# Mutating a minibinder against HspA

The target was the bacterial 6-hydroxy-3-succinoylpyridine 3-monooxygenase HspA.

Target sequence: MTRVISYIDGFNLYFGLRSKGWRKYYWLDLVALSTSLLKPGQELQAVHYFTTRIRNNRHNSQDIQRQNMYLEALGMRPALSLHFGHYLEKPKQCRKCGATWMDFEEKMTDVNIAVQLLADAFDDRFDTALLVSADSVLTSPVRQVRNRFPLKRIVVAQPPGRHSSELTKAATGFVTVGEDKLRQSQLPPLVARSDGFVLQRPTYWT

Starting binder: QIDDSDVVLFLAAIALARSPDASDAARRFRAYIAEELLDGGLRGRTFRLLNDSGERWEFLPSDPADVDRFLRFLR

This is the structural model for those sequences.
Amino acid sequence: MTRVISYIDGFNLYFGLRSKGWRKYYWLDLVALSTSLLKPGQELQAVHYFTTRIRNNRHNSQDIQRQNMYLEALGMRPALSLHFGHYLEKPKQCRKCGATWMDFEEKMTDVNIAVQLLADAFDDRFDTALLVSADSVLTSPVRQVRNRFPLKRIVVAQPPGRHSSELTKAATGFVTVGEDKLRQSQLPPLVARSDGFVLQRPTYWT
Amino acid sequence: QIDDSDVVLFLAAIALARSPDASDAARRFRAYIAEELLDGGLRGRTFRLLNDSGERWEFLPSDPADVDRFLRFLR
């Protein structure tokens, strides 16, 4: 029996799906997806999902509501842990008029992924890490795990339309997440909470 | 050469080196990797951060005070 932990780069996966116009697959059961990528004799120990909360910008209230429903439905899966990155607020200044406004920098979810991967490797929590990402900034963390723990494997599962030759070369192996795996790994359209409230797949994601 | 993925590894190693729950061996190894990356080129590199109160500051990995501020930011 081979222990597997799955690490899901939420933004990289989302941008892959968006680049294909595949919002119909956004209601994704990440535990089912990770399980579908395992080989015989492998057992999924945990799924770590790294994302950030959508911030209100007066034009995205429905995106926030859809994300909240999804995160609540997904969080009911016992094997899954949610990891939220930090938004960094960045004051901006117009070079012509001097006016100022607030903007949001991308958060440091890649650092959070690397922290969890390294901590789990040092604590010997997996034999194989399944890294769902094609972000080349994860290359050095992956290489470090493999160099320090040569018997551990790292398999990169590239989201649709996402590629990194540097990351895949650093990994033990790679696969591409196919449309069939996404289609087979959807949450039910209706997900019941214990209190009877029903979480529903957004119609925009169909 | 030091690239963006080496920066990610450095920041992760710093965070792990300060973890109270890490094993002694893991903590020592993670601290060692952070020093290797500083010696390998990160000492002169500046990063720009915005703290939770909106204050802008520049992070210089070779400055121990900046490293301590960064670690408090991560908590």

None of these binders was made or tested, so all structures and binding effects are predictions.

## Trial 1: Asn51→Asp and Leu74→Tyr

In the starting binder, the first reference, Asn51 on strand 1 had no lasting target contact, and Leu74 on helix 3 grazed the target's His86. The predicted effect of the two mutations was much stronger binding, and this variant became the reference.

Asp51 only brushed target Leu88, whereas Tyr74 lay against target His86, Met108, Val111 and Asn112 and hydrogen-bonded to Asn112. A ring with a polar tip plausibly suited this mixed surface, although neither mutation was tried alone.

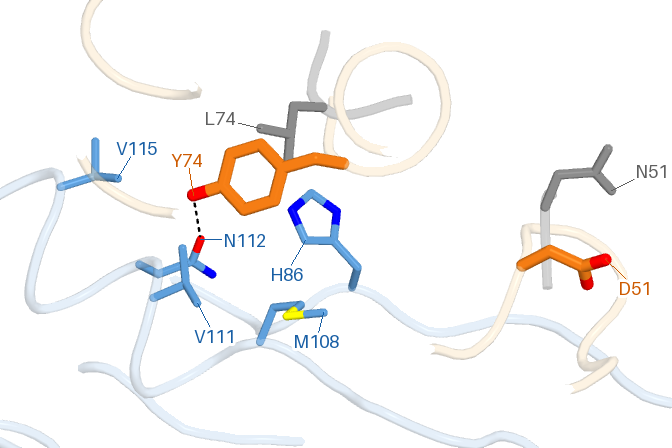
Leu74→Tyr and Asn51→Asp with target His86, Met108, Val111 and Asn112; old side chains are gray, new ones orange and target residues blue. Dashes in these pictures mark polar contacts in a single prediction; the text goes by what most predictions agree on, which may be fewer bonds.

## Trial 2: Leu60→Asn

Binder Leu60 sat in a loop without a stable target contact. The Asn60 variant looked like neither a better nor a worse binder in the prediction, so the reference stood. Asparagine did not engage the target either, which probably explains the indifference.

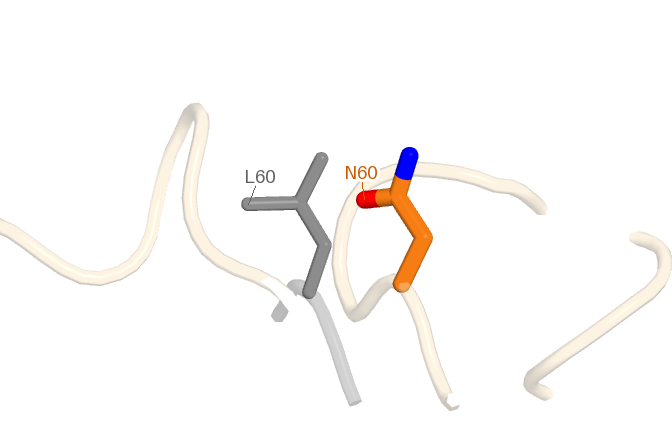
Leu60→Asn, with no target residue near enough to draw.

## Trial 3: Ala25→Leu

Ala25, on binder helix 2, rested against target Phe122. The Leu25 variant was expected to bind on par with the reference and was not kept. The binder shifted, but leucine still met only Phe122, so its extra carbons apparently bought nothing.

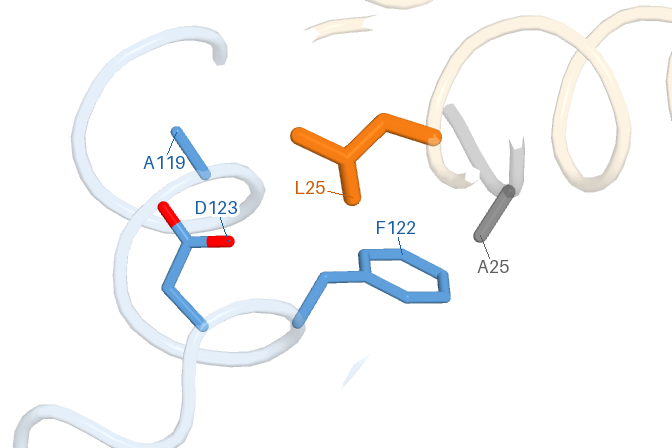
Ala25→Leu beside target Ala119, Phe122 and Asp123.

## Trial 4: Leu11→Glu

Leu11, on binder helix 1, leaned on target Val111. The predicted effect of glutamate was much weaker binding, and leucine stayed.

Glu11 still touched Val111, but the binder moved, gaining hydrogen bonds elsewhere while losing packing at target Met108, Ala119 and Gln144. The likely cost was pulling a charged group out of water against a nonpolar side chain that could not compensate it.

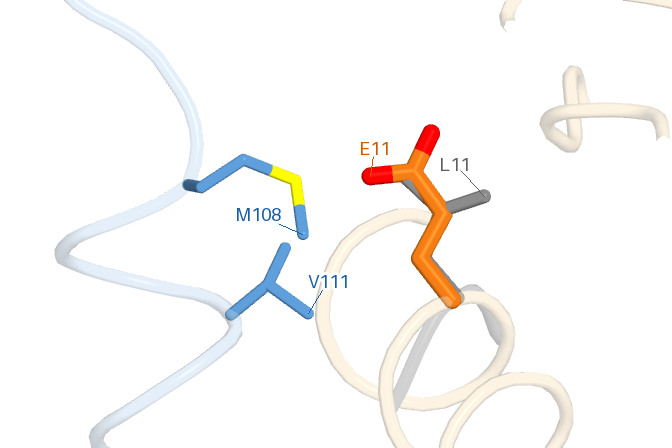
Leu11→Glu with target Met108 and Val111.

## Trial 5: Phe29→Gly

Phe29, on binder helix 2, contacted target Leu118, Phe122, Gln144 and Arg148. In the model, the Gly29 variant looked like a better binder, and it became the reference.

Glycine only skimmed Phe122, but the binder resettled: its Ser23 hydrogen-bonded to target Asp123 and its Ile33 reached Phe122, while its Tyr74 left target Met108. Despite its contacts, the phenyl ring may have been propping the helix out of a better position.

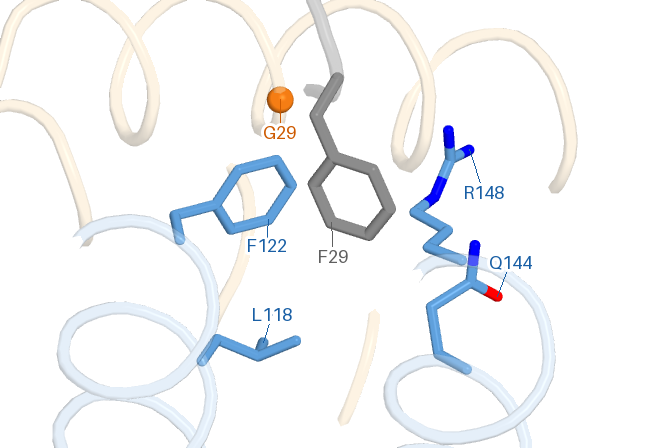
Phe29→Gly among target Leu118, Phe122, Gln144 and Arg148.

## Trial 6: Val8→Phe

Val8, on binder helix 1, sat against target Asp110 and Val111. The Phe8 variant was expected to bind more weakly than the reference and was dropped.

The ring kept those neighbors and added target Met102, Lys107 and Val137. However, the binder shifted, its Ser5 lost a hydrogen bond to target Ser140, and its Leu16 came off target Val115. Bulk here probably disturbed the seating of the whole helix.

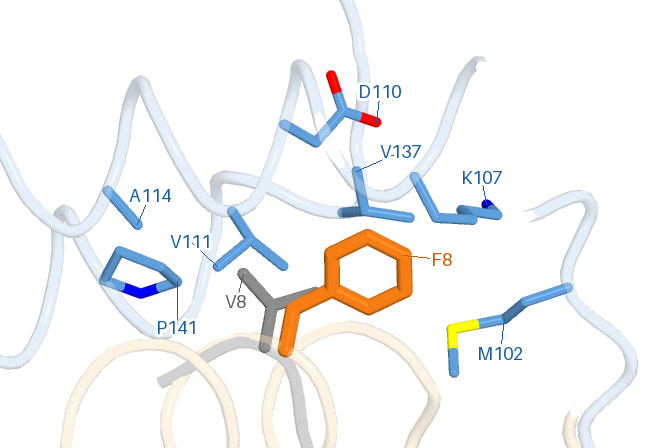
Val8→Phe with target Met102, Lys107, Asp110, Val111 and Val137.

## Trial 7: Asp4→Ala and Tyr32→Gln

Binder Asp4, on helix 1, grazed target Val137, and binder Tyr32, on helix 2, grazed target Arg148. The predicted effect of the pair was stronger binding, so both were carried forward.

Gln32 hydrogen-bonded to Arg148, whose guanidinium group is a natural donor to an amide oxygen. Ala4 lightly touched target Lys107 and Val137. The gain could have come from the new bond, from removing a charge beside valine, or from both.

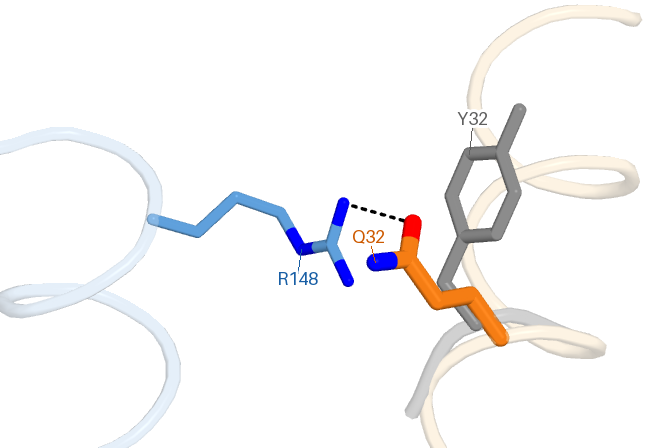
Tyr32→Gln next to target Arg148.

## Trial 8: Arg30→Ala

Arg30, on binder helix 2, made only glancing contact with target Phe122. The Ala30 variant was modelled as a better binder and became the reference. Alanine touched Phe122 just as lightly, so the contacts do not explain the gain.

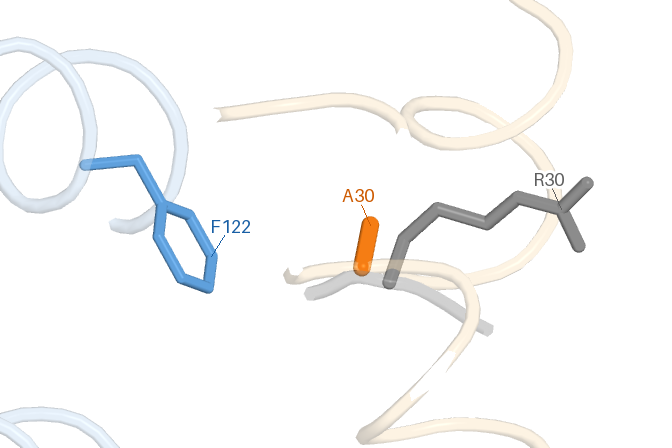
Arg30→Ala near target Phe122.

## Trial 9: Ile33→Ser

Ile33, on binder helix 2, lay against target Phe122 and Gln144. Binding with Ser33 was predicted to match the reference, which stayed unchanged.

Serine hydrogen-bonded to target Gln144 and Arg148, while binder Gln32 lost its own bond to Arg148. Trading nonpolar packing for polar contacts apparently came out even.

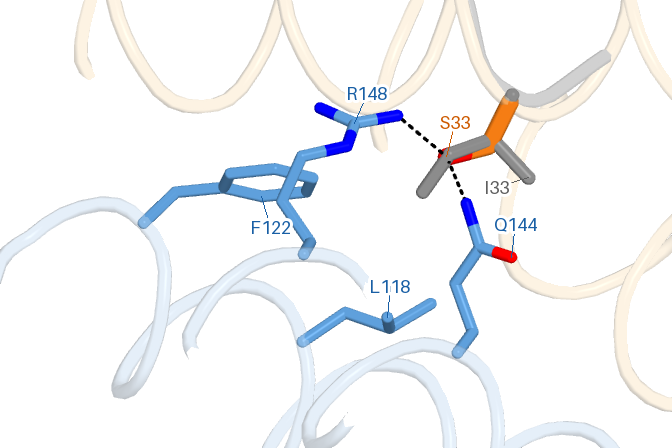
Ile33→Ser with target Leu118, Phe122, Gln144 and Arg148.

## Trial 10: Val8→Lys and Gln32→Asn

Binder Val8 contacted target Asp110 and Val111, and binder Gln32 hydrogen-bonded to target Arg148. The computed effect was neither stronger nor weaker binding, and neither mutation was kept.

Lys8 formed a salt bridge with Asp110 but left Val111, and the shorter Asn32 hardly reached Arg148. Gains and losses may have cancelled. Lysine's flexibility might also make it easier to accommodate than the rigid ring tried earlier.

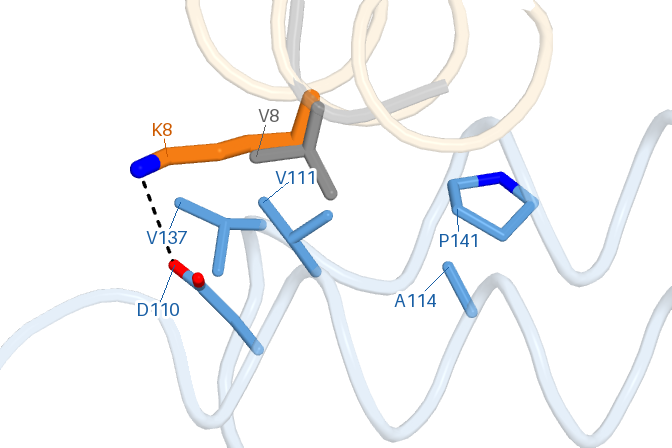
Val8→Lys with target Asp110, Val111 and Val137.

## Trial 11: Ala4→Trp and Leu16→Trp

On binder helix 1, Ala4 brushed target Val137 and Leu16 rested on target Leu118 and Ala119. The double tryptophan variant looked like a worse binder in the prediction and was set aside.

Trp4 lay against target Lys107 and Val137, and Trp16 added target Phe122 to leucine's contacts, but binder Ser23 lost its hydrogen bond to target Asp123. One or both rings may have crowded the interface.

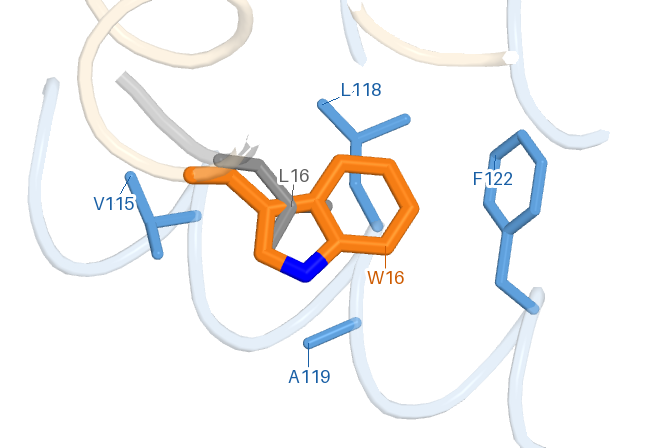
Leu16→Trp with target Val115, Leu118, Ala119 and Phe122.

## Trial 12: Ser23→Lys and Phe73→Leu

Ser23, in a binder loop, hydrogen-bonded to target Asp123, and Phe73, on binder helix 3, contacted target Met108. The variant was expected to bind about as well as the reference and was not adopted.

Lys23 touched Asp123 but sat near the like charge of target Arg125. Leu73 gave up Met108 while its backbone hydrogen-bonded to target His86. Both changes were plausibly trade-offs.

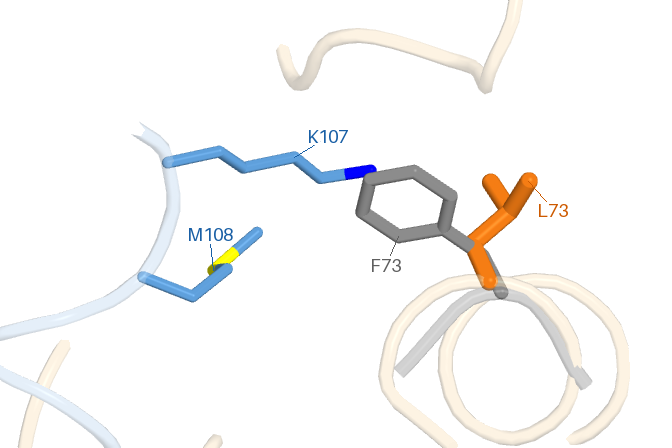
Phe73→Leu beside target Lys107 and Met108.

## Trial 13: Leu9→Ile and Ala30→Trp

Leu9, on binder helix 1, nestled against target Ser140, Pro141 and Gln144, while binder Ala30 skimmed target Phe122. The expected effect was far weaker binding, so the reference stood.

Ile9 kept its neighbors and added target Leu118, and Trp30 pressed on Leu118 and Phe122. Meanwhile, binder Ser23 and Gln32 lost their hydrogen bonds to the target. Tryptophan acting as a wedge would fit the earlier preference for alanine over arginine, but isoleucine's branching near the backbone could also have been responsible.

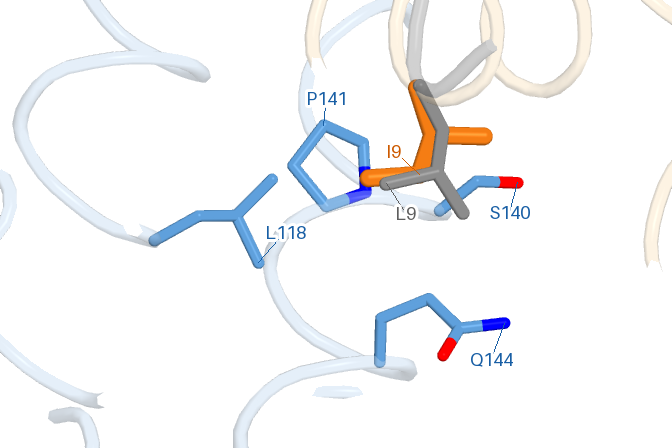
Leu9→Ile among target Leu118, Ser140, Pro141 and Gln144.

## Trial 14: Ser5→Ala

Ser5, on binder helix 1, touched target Val137, Thr139 and Ser140 and hydrogen-bonded to Ser140's backbone and side chain. The Ala5 variant was modelled as neither a better nor a worse binder, and serine stayed.

Alanine still met Val137 and Ser140 without those bonds. Perhaps they had done little more than replace bonds to water.

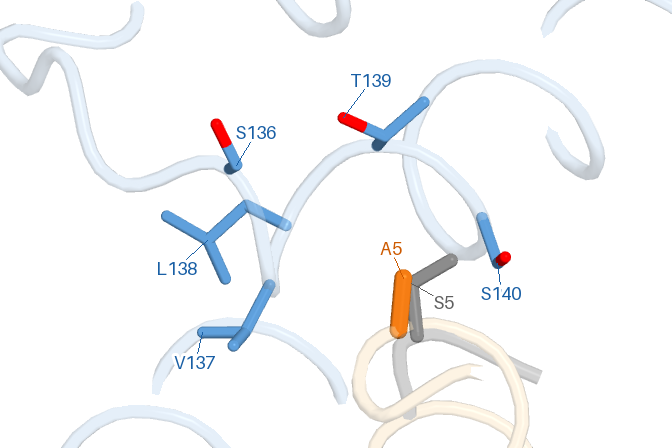
Ser5→Ala with target Val137, Thr139 and Ser140.

## Trial 15: Asp6→Ser

Asp6, on binder helix 1, hydrogen-bonded to target Ser140 through both backbone and side chain. Predicted binding with Ser6 was on par with the reference, which was retained. Serine only grazed Ser140, again suggesting that individual hydrogen bonds there were dispensable.

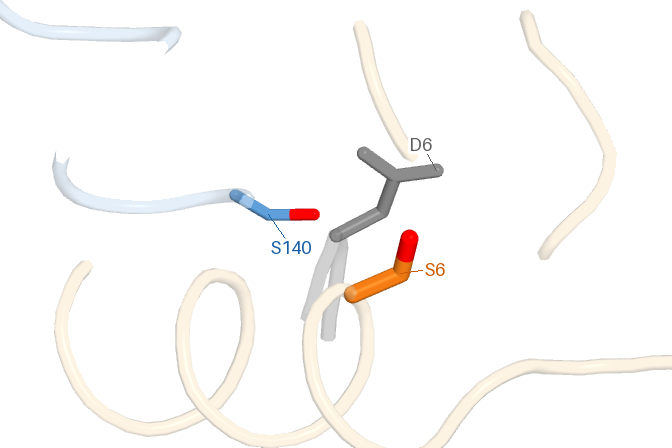
Asp6→Ser next to target Ser140.

## Trial 16: Leu16→Val

Binder Leu16 contacted target Leu118 and Ala119. Valine was predicted to leave binding essentially unchanged and was not kept. It settled on target Val115 instead, while binder Leu9 picked up Leu118, so the nonpolar patch probably remained adequately covered.

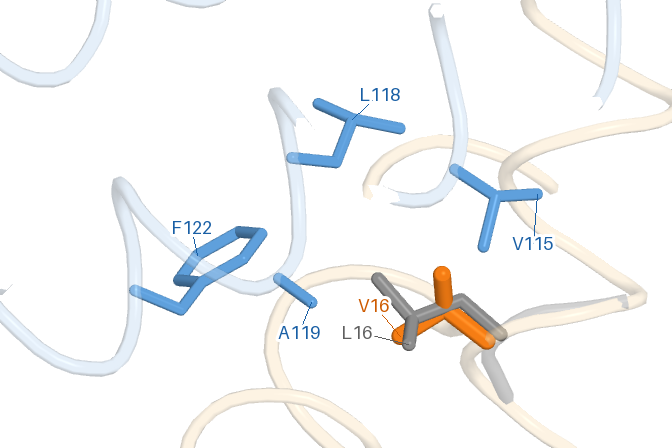
Leu16→Val with target Val115, Leu118 and Ala119.

## Trial 17: Ser53→Glu and Phe73→Tyr

Ser53, in a binder loop, brushed target Leu88, and binder Phe73 leaned on target Met108. The modelled variant looked like an equivalent binder, so the reference remained.

Target Lys90 gained a hydrogen bond with the Glu53 backbone and a salt bridge with binder Glu55. Tyr73 left Met108 and only skimmed target His86. The polar gains may have offset the lost packing.

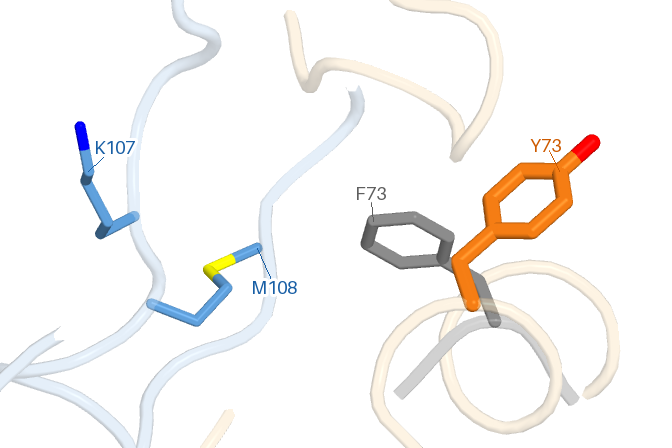
Phe73→Tyr beside target Lys107 and Met108.

## Trial 18: Glu36→Asp and Tyr74→Leu

Glu36, on binder helix 2, formed a salt bridge with target Arg148. In this reference, binder Tyr74 covered target Met108, Val111 and Asn112, hydrogen-bonding to Asn112 and, through its backbone, to target His86. The variant was expected to bind more weakly and was dropped.

The shorter Asp36 had no stable target contact, Leu74 kept only Met108 and Val111, and binder Gln32 lost its bond to Arg148. This was consistent with tyrosine mattering, but the lost salt bridge could equally explain it.

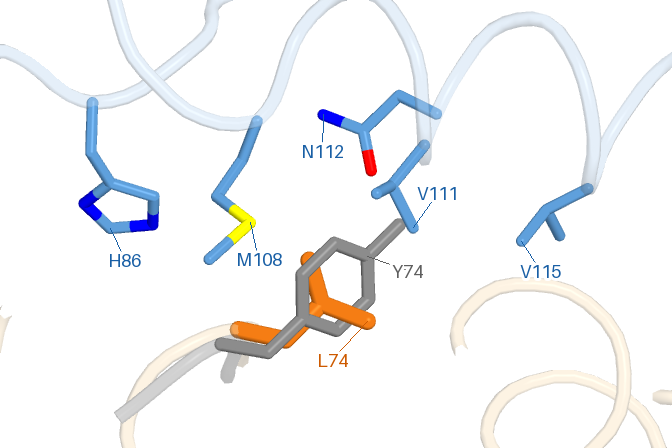
Tyr74→Leu with target His86, Met108, Val111 and Asn112.

## The best variant and what the predictions favor

The trial 8 variant ranked best, with a confidently modelled interface and predicted binding far better than the start. It carried Asp4→Ala, Phe29→Gly, Arg30→Ala, Tyr32→Gln, Asn51→Asp and Leu74→Tyr.

Final binder: QIDASDVVLFLAAIALARSPDASDAARRGAAQIAEELLDGGLRGRTFRLLDDSGERWEFLPSDPADVDRFLRFYR

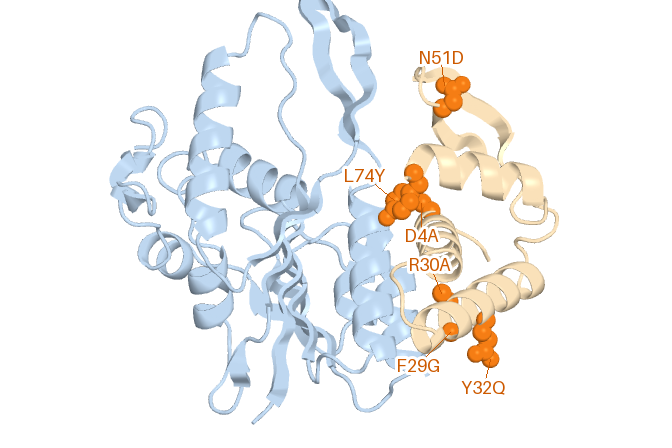
The final complex, with the target pale blue, the binder pale orange and side chains that differ from the start as orange spheres.

On binder helix 1, the predictions favor modest nonpolar side chains at positions 8, 9, 11, 12 and 16, covering target Val111, Ala114, Val115, Leu118 and Pro141. On helix 2, they favor small residues at 29 and 30 opposite target Phe122, with Gln32 and Glu36 offering polar partners to target Arg148. On helix 3, Phe70 and Phe73 covered target Met108 and Tyr74 bonded to target Asn112. The evidence for binder positions 9, 32, 36 and 74 came only from paired mutations.

Binder positions 5, 6, 25, 33 and 60 tolerated the substitutions tried. The predictions disfavor a negative charge at 11, a bulky ring at 8 or 29 and, less certainly, tryptophan at 4, 16 or 30. Against this target, they tend to favor side chains that let the helices settle over larger ones that merely touch more residues.